The target is a DUF971 domain-containing protein from a Blastocatellia bacterium.

Target sequence: MNAHAAVRPRAIKKIGASELHILWSDGHTSIYRASYLRRHCRCALCVDEWTGRPLLAPEAIPDDLTIVSVELVGQYALHFQWSDGHSTGIYPFAQLRALCPCEQCAGASSSHAPLT

Starting nanobody, numbered sequentially along the chain: QVQLVESGGGLAKPGGSLRLSCVATGTISEMTVVGWYRQAPGKDRELVAEILLGGYLRYADSVKGRFTISRDDAKNAVYLQMSDLKSEDTAVYYCNIEDYSGYSGRLGGYKYWGQGTRVTVSS

Here is the predicted structure of the unmutated complex.
Amino acid sequence: MNAHAAVRPRAIKKIGASELHILWSDGHTSIYRASYLRRHCRCALCVDEWTGRPLLAPEAIPDDLTIVSVELVGQYALHFQWSDGHSTGIYPFAQLRALCPCEQCAGASSSHAPLT
Amino acid sequence: QVQLVESGGGLAKPGGSLRLSCVATGTISEMTVVGWYRQAPGKDRELVAEILLGGYLRYADSVKGRFTISRDDAKNAVYLQMSDLKSEDTAVYYCNIEDYSGYSGRLGGYKYWGQGTRVTVSS
Repeated sequence: MNAHAAVRPRAIKKIGASELHILWSDGHTSIYRASYLRRHCRCALCVDEWTGRPLLAPEAIPDDLTIVSVELVGQYALHFQWSDGHSTGIYPFAQLRALCPCEQCAGASSSHAPLT
Repeated sequence: QVQLVESGGGLAKPGGSLRLSCVATGTISEMTVVGWYRQAPGKDRELVAEILLGGYLRYADSVKGRFTISRDDAKNAVYLQMSDLKSEDTAVYYCNIEDYSGYSGRLGGYKYWGQGTRVTVSS
């Protein structure tokens, strides 16, 4: 498999207290709210690693959550410290790219509705 | 090796207009993020306007509807069109460019700042 086609960040920038912007190698730009990323944490405190069942109630995460810090993990992931004190999650770039909330990336499932 | 040269500042009357220009010279590879900041006497430097990743625009609340940031990549230039100027717009205005084209080993790109251009709005 040709690993050169893997999506990687070209630029990562925290905007204000609650947004993270990533420009990807495929030319796409993703904009994430902190609360959105926090609700998608896959660490062992948030997701049962054996069953995959969510341990985190999304409504427990405030909409005004902030990013205290963000750090690179090797060349493959980000690590966040959240304002709720949670810091055990690691977000691989592949996971972050798949989580892009924009209409193009998220909207394919909604296209099943009979529209025009 | 990169130098940012601002121009277009000066004296304006309230309600007037100015256009600031910032030209990058030297070996800049990419203007990934561009912005204008300002610093009034006795105050901290504050964001005025920026063009972020993917072309996303951000303005300070105090300038929305009055100021417009733009860029010309062919000229390595960044502009700020200021309209309906007010006395509280009096400040030194600084151009900022971030270049993410090279790996730096940490989050964020290389940041470059201009020397500033003074804007004075008074009757």

All structures and binding effects here are model predictions, and experiments might show something different.

## Trial 1: G54T

G54, in the nanobody's CDR2, only grazed the target's T29. Replacing it with threonine was predicted to diminish binding greatly. The variant could not be placed on the target with confidence. A branched side chain may not have fitted here, or the loop may have needed a backbone shape that glycine adopts more easily.

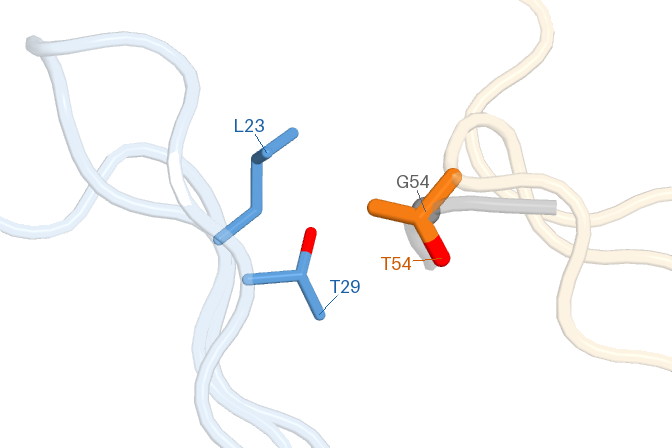
G54T overlaid on the parent's pose near target L23 and T29, with the old residue in gray, the new in orange and target residues in blue. In every panel, a dashed line is a polar contact in that particular model; the discussion ignores those that don't recur across predictions.

## Trial 2: L52A

The CDR2 residue L52 rested against the target's K13 and I15. With alanine in its place, the nanobody was a much poorer predicted binder. No reliable binding mode emerged, suggesting that a methyl group was too small to cover this surface.

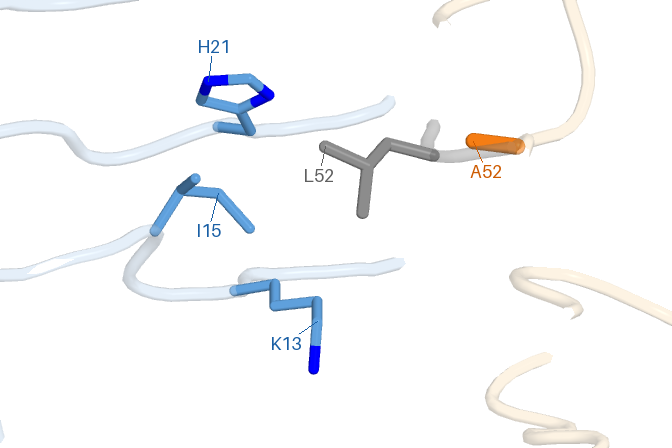
L52A overlaid on the parent's pose near target K13, I15 and H21.

## Trial 3: R106I

In CDR3, R106 made only marginal contact with the target's L72. The isoleucine variant was predicted to bind more tightly and became the parent.

I106 packed against target P9, R10 and L72, and its backbone hydrogen-bonded to that of target I12. Elsewhere, nanobody Y103 gained contact with target Q75, while nanobody Y56 lost contact with target I31. A nonpolar side chain probably suited the proline and leucine better than a positive charge, especially with the target's own arginine nearby.

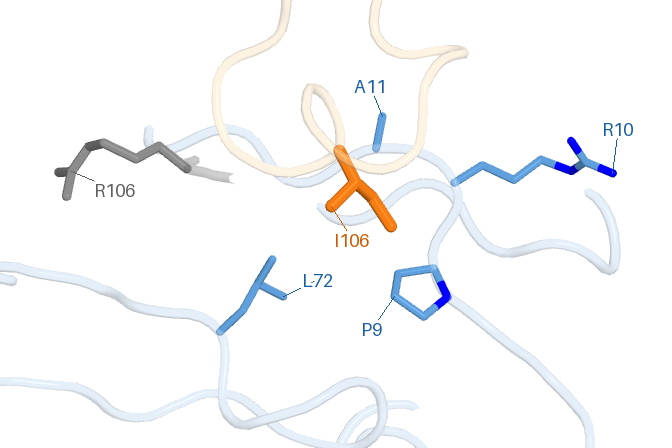
R106I beside target P9, R10, A11 and L72, with the old binder overlaid on the new pose.

## Trial 4: Y56S and Y100L

Two tyrosines were replaced together: Y56 in CDR2, which lay against target H21, and Y100 in CDR3, which covered target A11 and K13. The double mutant was predicted to bind far more weakly.

S56 made no lasting contact, and L100 kept only K13. Nanobody L52 lost K13, and I106 exchanged target P9 and R10 for I12 and V70. Losing broad aromatic surfaces may have loosened the interface, but the two mutations' effects could not be separated.

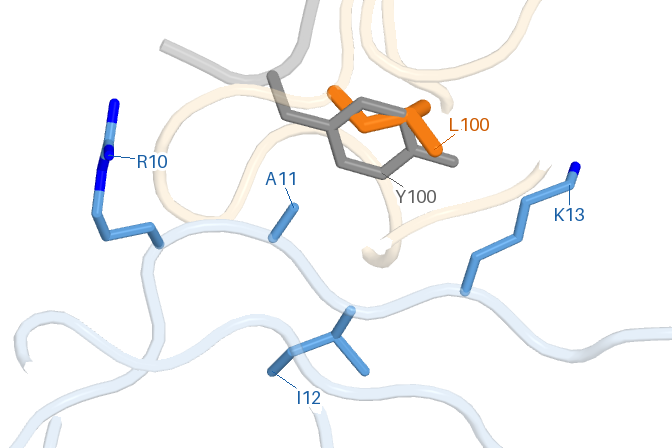
Y100L beside target R10, A11, I12 and K13.

## Trial 5: R58K

R58, in CDR2, brushed the target's I15. Exchanging it for lysine, which preserved the charge, gave a poorer predicted binder. K58 touched I15 just as lightly, so the contacts did not explain the difference.

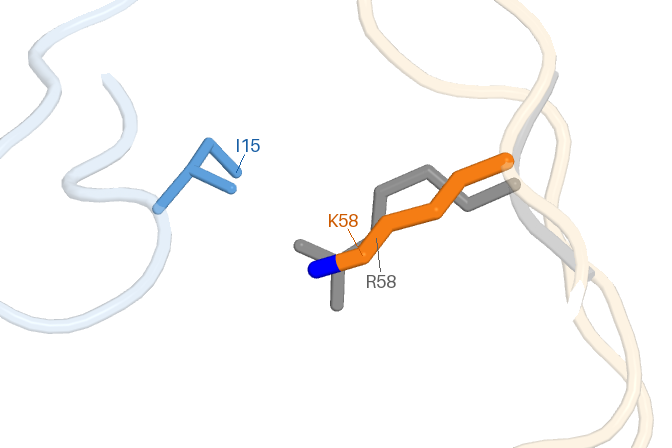
R58K beside target I15.

## Trial 6: L53S

The CDR2 residue L53 sat against A11, H21, I22 and L23, all on target strands. Serine here was predicted to diminish binding sharply, and the variant's position on the target was uncertain. A small polar group was probably an inadequate substitute for leucine on this largely nonpolar patch.

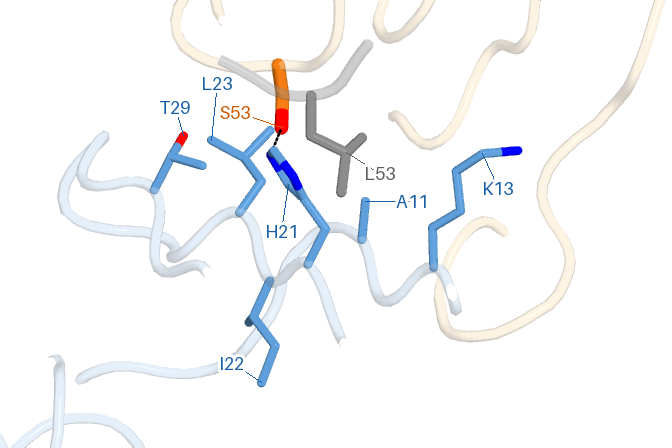
L53S among target A11, H21, I22 and L23.

## Trial 7: G54S

Nanobody G54, at the edge of contact with target T29, was next changed to serine. The result was a far poorer predicted binder, even though S54 formed a hydrogen bond to T29. Together with the threonine result, this suggested that glycine's small size or backbone freedom mattered more than an added polar contact.

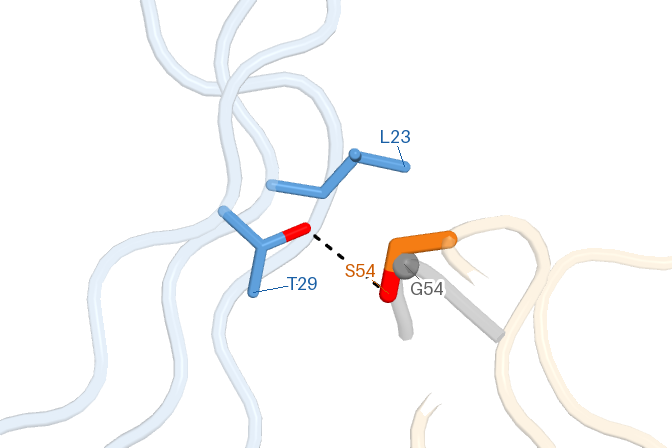
G54S beside target L23 and T29.

## Trial 8: I106F

Nanobody I106 touched target P9, R10 and L72 and shared a backbone hydrogen bond with I12. With phenylalanine there, the nanobody was predicted to bind more weakly.

F106 lay against I12 and L72, without the P9 and R10 contacts or the hydrogen bond, and nanobody Y103 lost target Q75. The rigid ring may have been too bulky to let the backbones pair.

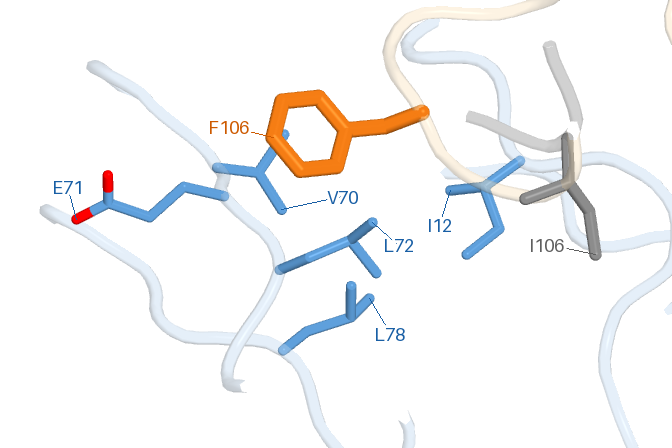
I106F near target I12, V70 and L72, with the old binder overlaid on the new pose.

## Trial 9: I106L and L107G

This trial changed neighboring CDR3 residues: I106, with its contacts to target P9, R10, I12 and L72, and L107, which nestled against target I12, V70, E71 and L72. Together the mutations were predicted to diminish binding greatly.

The pose shifted. G107 held no stable contact, L106 took over the patch that L107 had occupied, and nanobody Y103 again lost target Q75. One leucine apparently could not serve both sites, although neither mutation was isolated here.

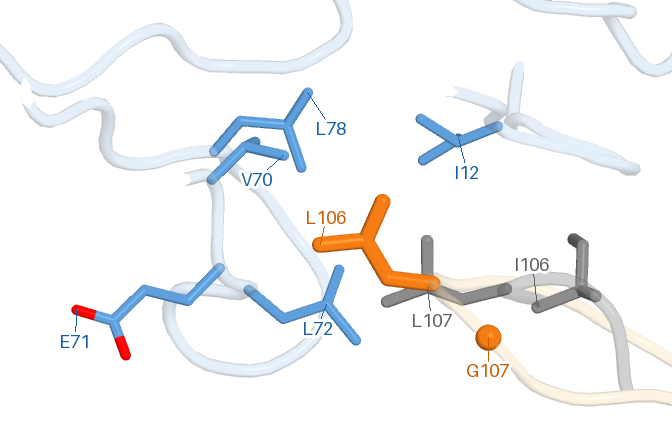
I106L and L107G near target I12, V70, E71 and L72, with the old binder overlaid on the new pose.

## Trial 10: L53I and I106Y

Nanobody L53, on target A11, H21, I22 and L23, became isoleucine, while I106, beside target P9, R10, I12 and L72, became tyrosine. This variant was a much poorer predicted binder, with no dependable placement on the target. Tyrosine may have shared phenylalanine's difficulty at 106, but the altered branching at 53 could also have contributed.

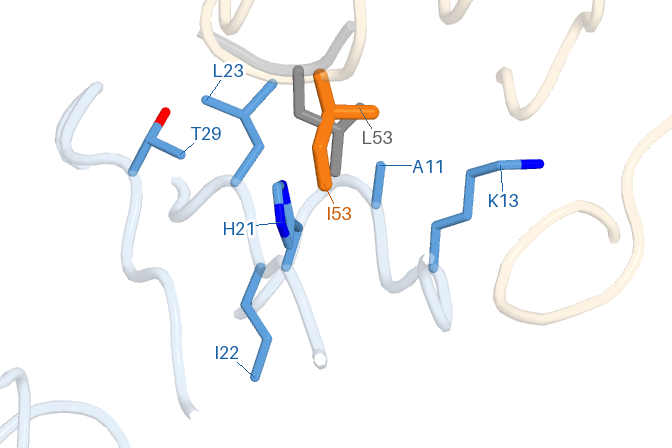
L53I among target A11, H21, I22 and L23.

## Trial 11: R58I

Isoleucine replaced nanobody R58, which was still in light contact with target I15. The variant was predicted to bind more weakly. It adopted a different pose, in which I58 had no consistent target partner. Since lysine had also fallen short, neither positive charge nor nonpolar character alone seemed to reproduce arginine's role.

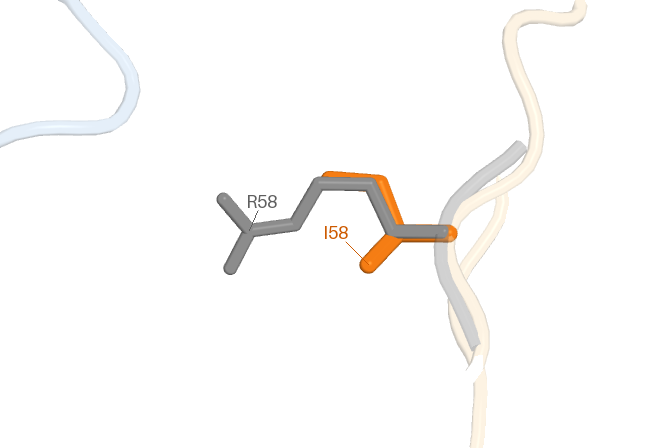
R58I with the old binder overlaid on the new pose and no target residue close enough to draw.

## Trial 12: L107I

Nanobody L107, against target I12, V70, E71 and L72, was changed to its isomer, isoleucine. The mutation was predicted to boost binding, and the variant became the parent. I107 touched the same residues. Branching nearer the backbone may have improved the fit or favored an extended chain beside the target's strands.

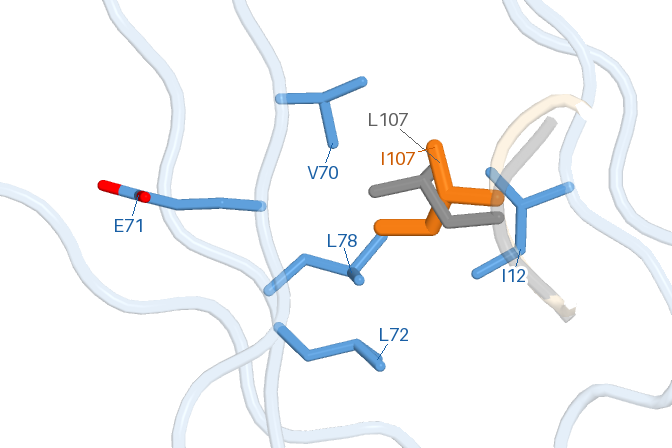
L107I against target I12, V70, E71 and L72.

## Trial 13: I106M

Methionine replaced nanobody I106, which contacted target P9, R10 and L72 and hydrogen-bonded to the I12 backbone. Predicted binding was essentially unchanged, and the parent was retained.

M106 kept the hydrogen bond and packed against P9, I12 and L72, while nanobody Y100 gained contact with I12. The site appeared to accept more than one aliphatic shape.

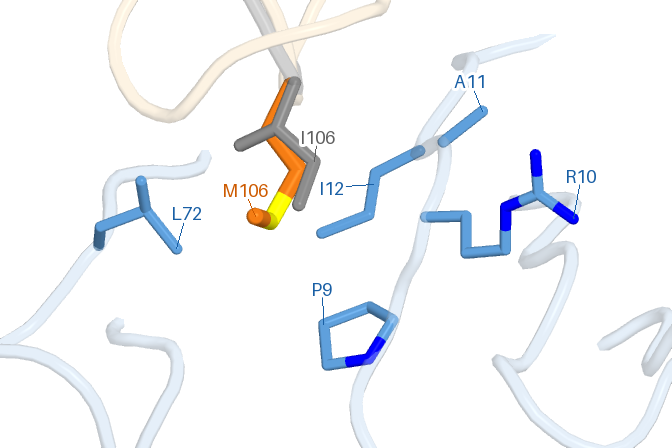
I106M beside target P9, R10, I12 and L72.

## Trial 14: G105S and I106L

In CDR3, G105 had no persistent target contact, whereas I106 met target P9, R10, I12 and L72. Changing them to serine and leucine produced a better predicted binder, and both mutations were carried forward.

S105 likewise made no lasting contact. L106 kept isoleucine's interactions, including the backbone hydrogen bond, and added packing against I12. Closer packing or a less flexible loop could have helped, so neither mutation could be credited alone. Leucine at 106 was evidently acceptable in this setting, pointing to L107G as the likelier liability in trial 9.

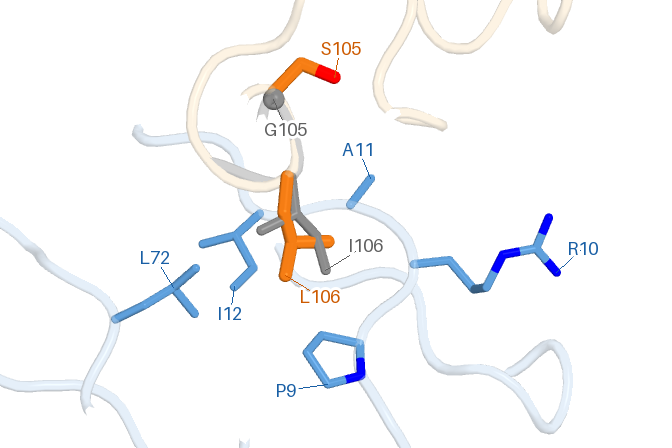
G105S and I106L near target P9, R10, I12 and L72.

## Trial 15: I107L

Nanobody I107, on target I12, V70, E71 and L72, was returned to leucine. The reversion was predicted to diminish binding, although L107 had the same partners. The preference for isoleucine had thus survived the neighboring mutations and probably reflected side-chain shape.

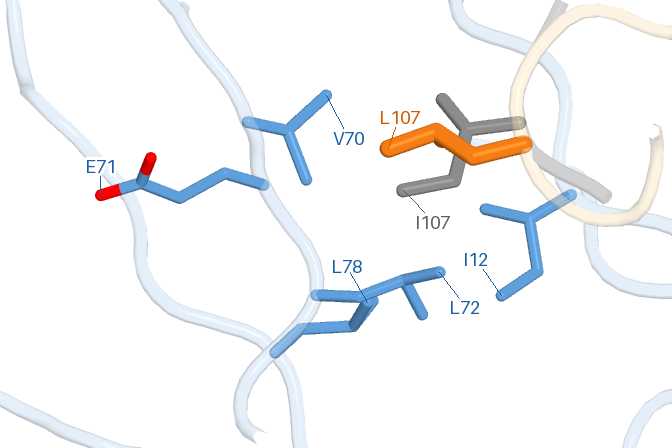
I107L against target I12, V70, E71 and L72.

## Trial 16: E98V

The CDR3 residue E98 formed a salt bridge with target K13. With valine in this position, the nanobody was predicted to bind much more weakly, and no trustworthy pose was found. Valine could not offset the lysine's positive charge, which may have been especially costly because nanobody K111 had also lain near K13 from the start.

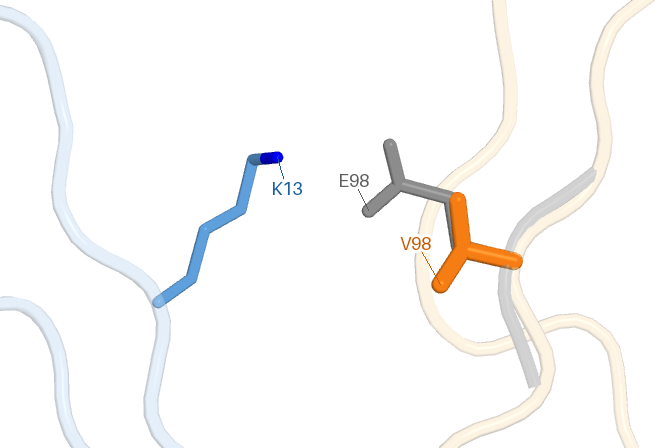
E98V overlaid on the parent's pose near target K13.

## Trial 17: L52W

Nanobody L52, against target K13 and I15, was enlarged to tryptophan. The variant was a better predicted binder and became the parent.

W52 kept K13 and reached target H21 and L23 in place of I15. Nanobody E50 gained a salt bridge to K13, and Y56 both hydrogen-bonded to and packed against H21. Meanwhile, nanobody V33 lost K13, and L53 lost target A11 and H21. The broad indole ring probably covered the strand surface more effectively and helped its neighbors form polar contacts. The results for alanine, leucine and tryptophan fitted a preference for bulk here.

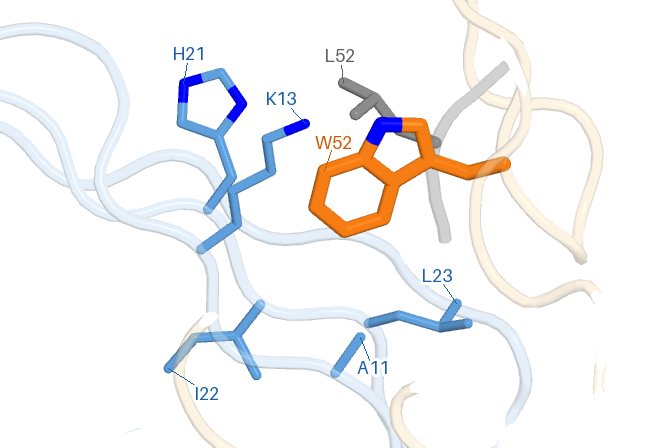
L52W among target K13, H21 and L23, with the old binder overlaid on the new pose.

## Trial 18: R58I and I107L

Nanobody R58 now packed against target I15 and lay near the similarly charged K13, while I107 remained on target I12, V70, E71 and L72. Changing them to isoleucine and leucine, respectively, gave a far poorer predicted binder.

I58 and L107 retained the packing partners, but nanobody Y56 lost its hydrogen bond to target H21. Each mutation had been unfavorable alone in an earlier parent, so both probably contributed, outweighing any relief of charge repulsion.

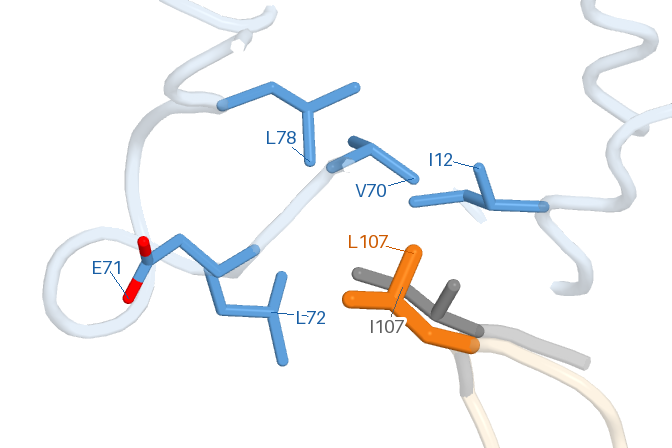
I107L against target I12, V70, E71 and L72.

## Trial 19: Y100V

Valine replaced nanobody Y100, which spanned target A11 and K13. This mutation was predicted to diminish binding severely. V100 reached only A11, whereas leucine in trial 4 had reached only K13. The tyrosine ring was probably needed to cover both.

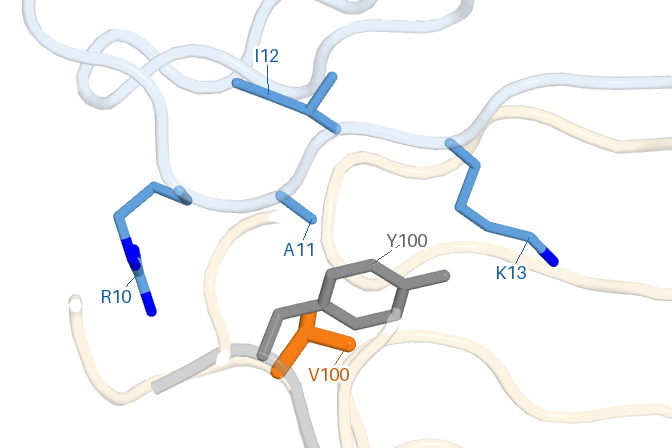
Y100V beside target R10, A11, I12 and K13.

## What the predictions favored

The best design came from trial 17 and carried L52W, G105S, R106L and L107I. It was predicted to bind far more tightly than the starting nanobody, with a confidently modelled interface.

Final sequence: QVQLVESGGGLAKPGGSLRLSCVATGTISEMTVVGWYRQAPGKDRELVAEIWLGGYLRYADSVKGRFTISRDDAKNAVYLQMSDLKSEDTAVYYCNIEDYSGYSSLIGGYKYWGQGTRVTVSS

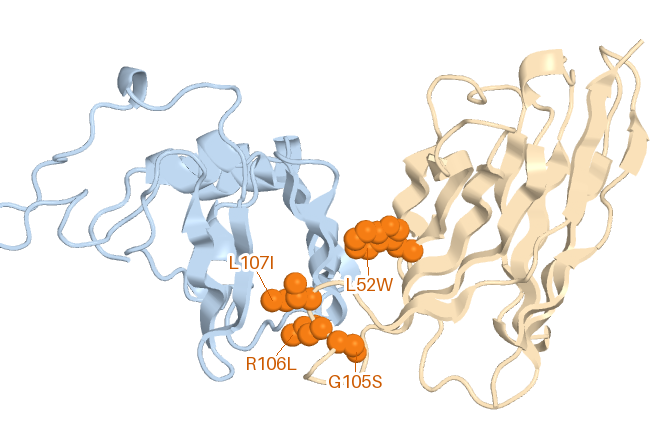
The final complex, with the target in pale blue, the nanobody in pale orange and the mutated side chains as orange spheres.

The predictions favored aliphatic side chains in CDR3 over the target surface from P9 and I12 to V70 and L72. Nanobody position 106 accepted leucine, isoleucine or methionine, while 107 preferred isoleucine to leucine. The backbones of L106 and G108 both hydrogen-bonded to that of target I12.

Around target K13, the favored design combined acidic partners, E98 and E50, with the aromatic rings of W52 and Y100. Its Y56 engaged target H21, T29 and I31, and E30 paired with target R10, although neither nanobody position was tested alone.

The predictions argued against arginine or aromatic rings at nanobody position 106, against shrinking the side chains at 52, 53, 100 or 107, and against removing the charge at 98. They also favored keeping G54 and R58, even though the contacts did little to explain why.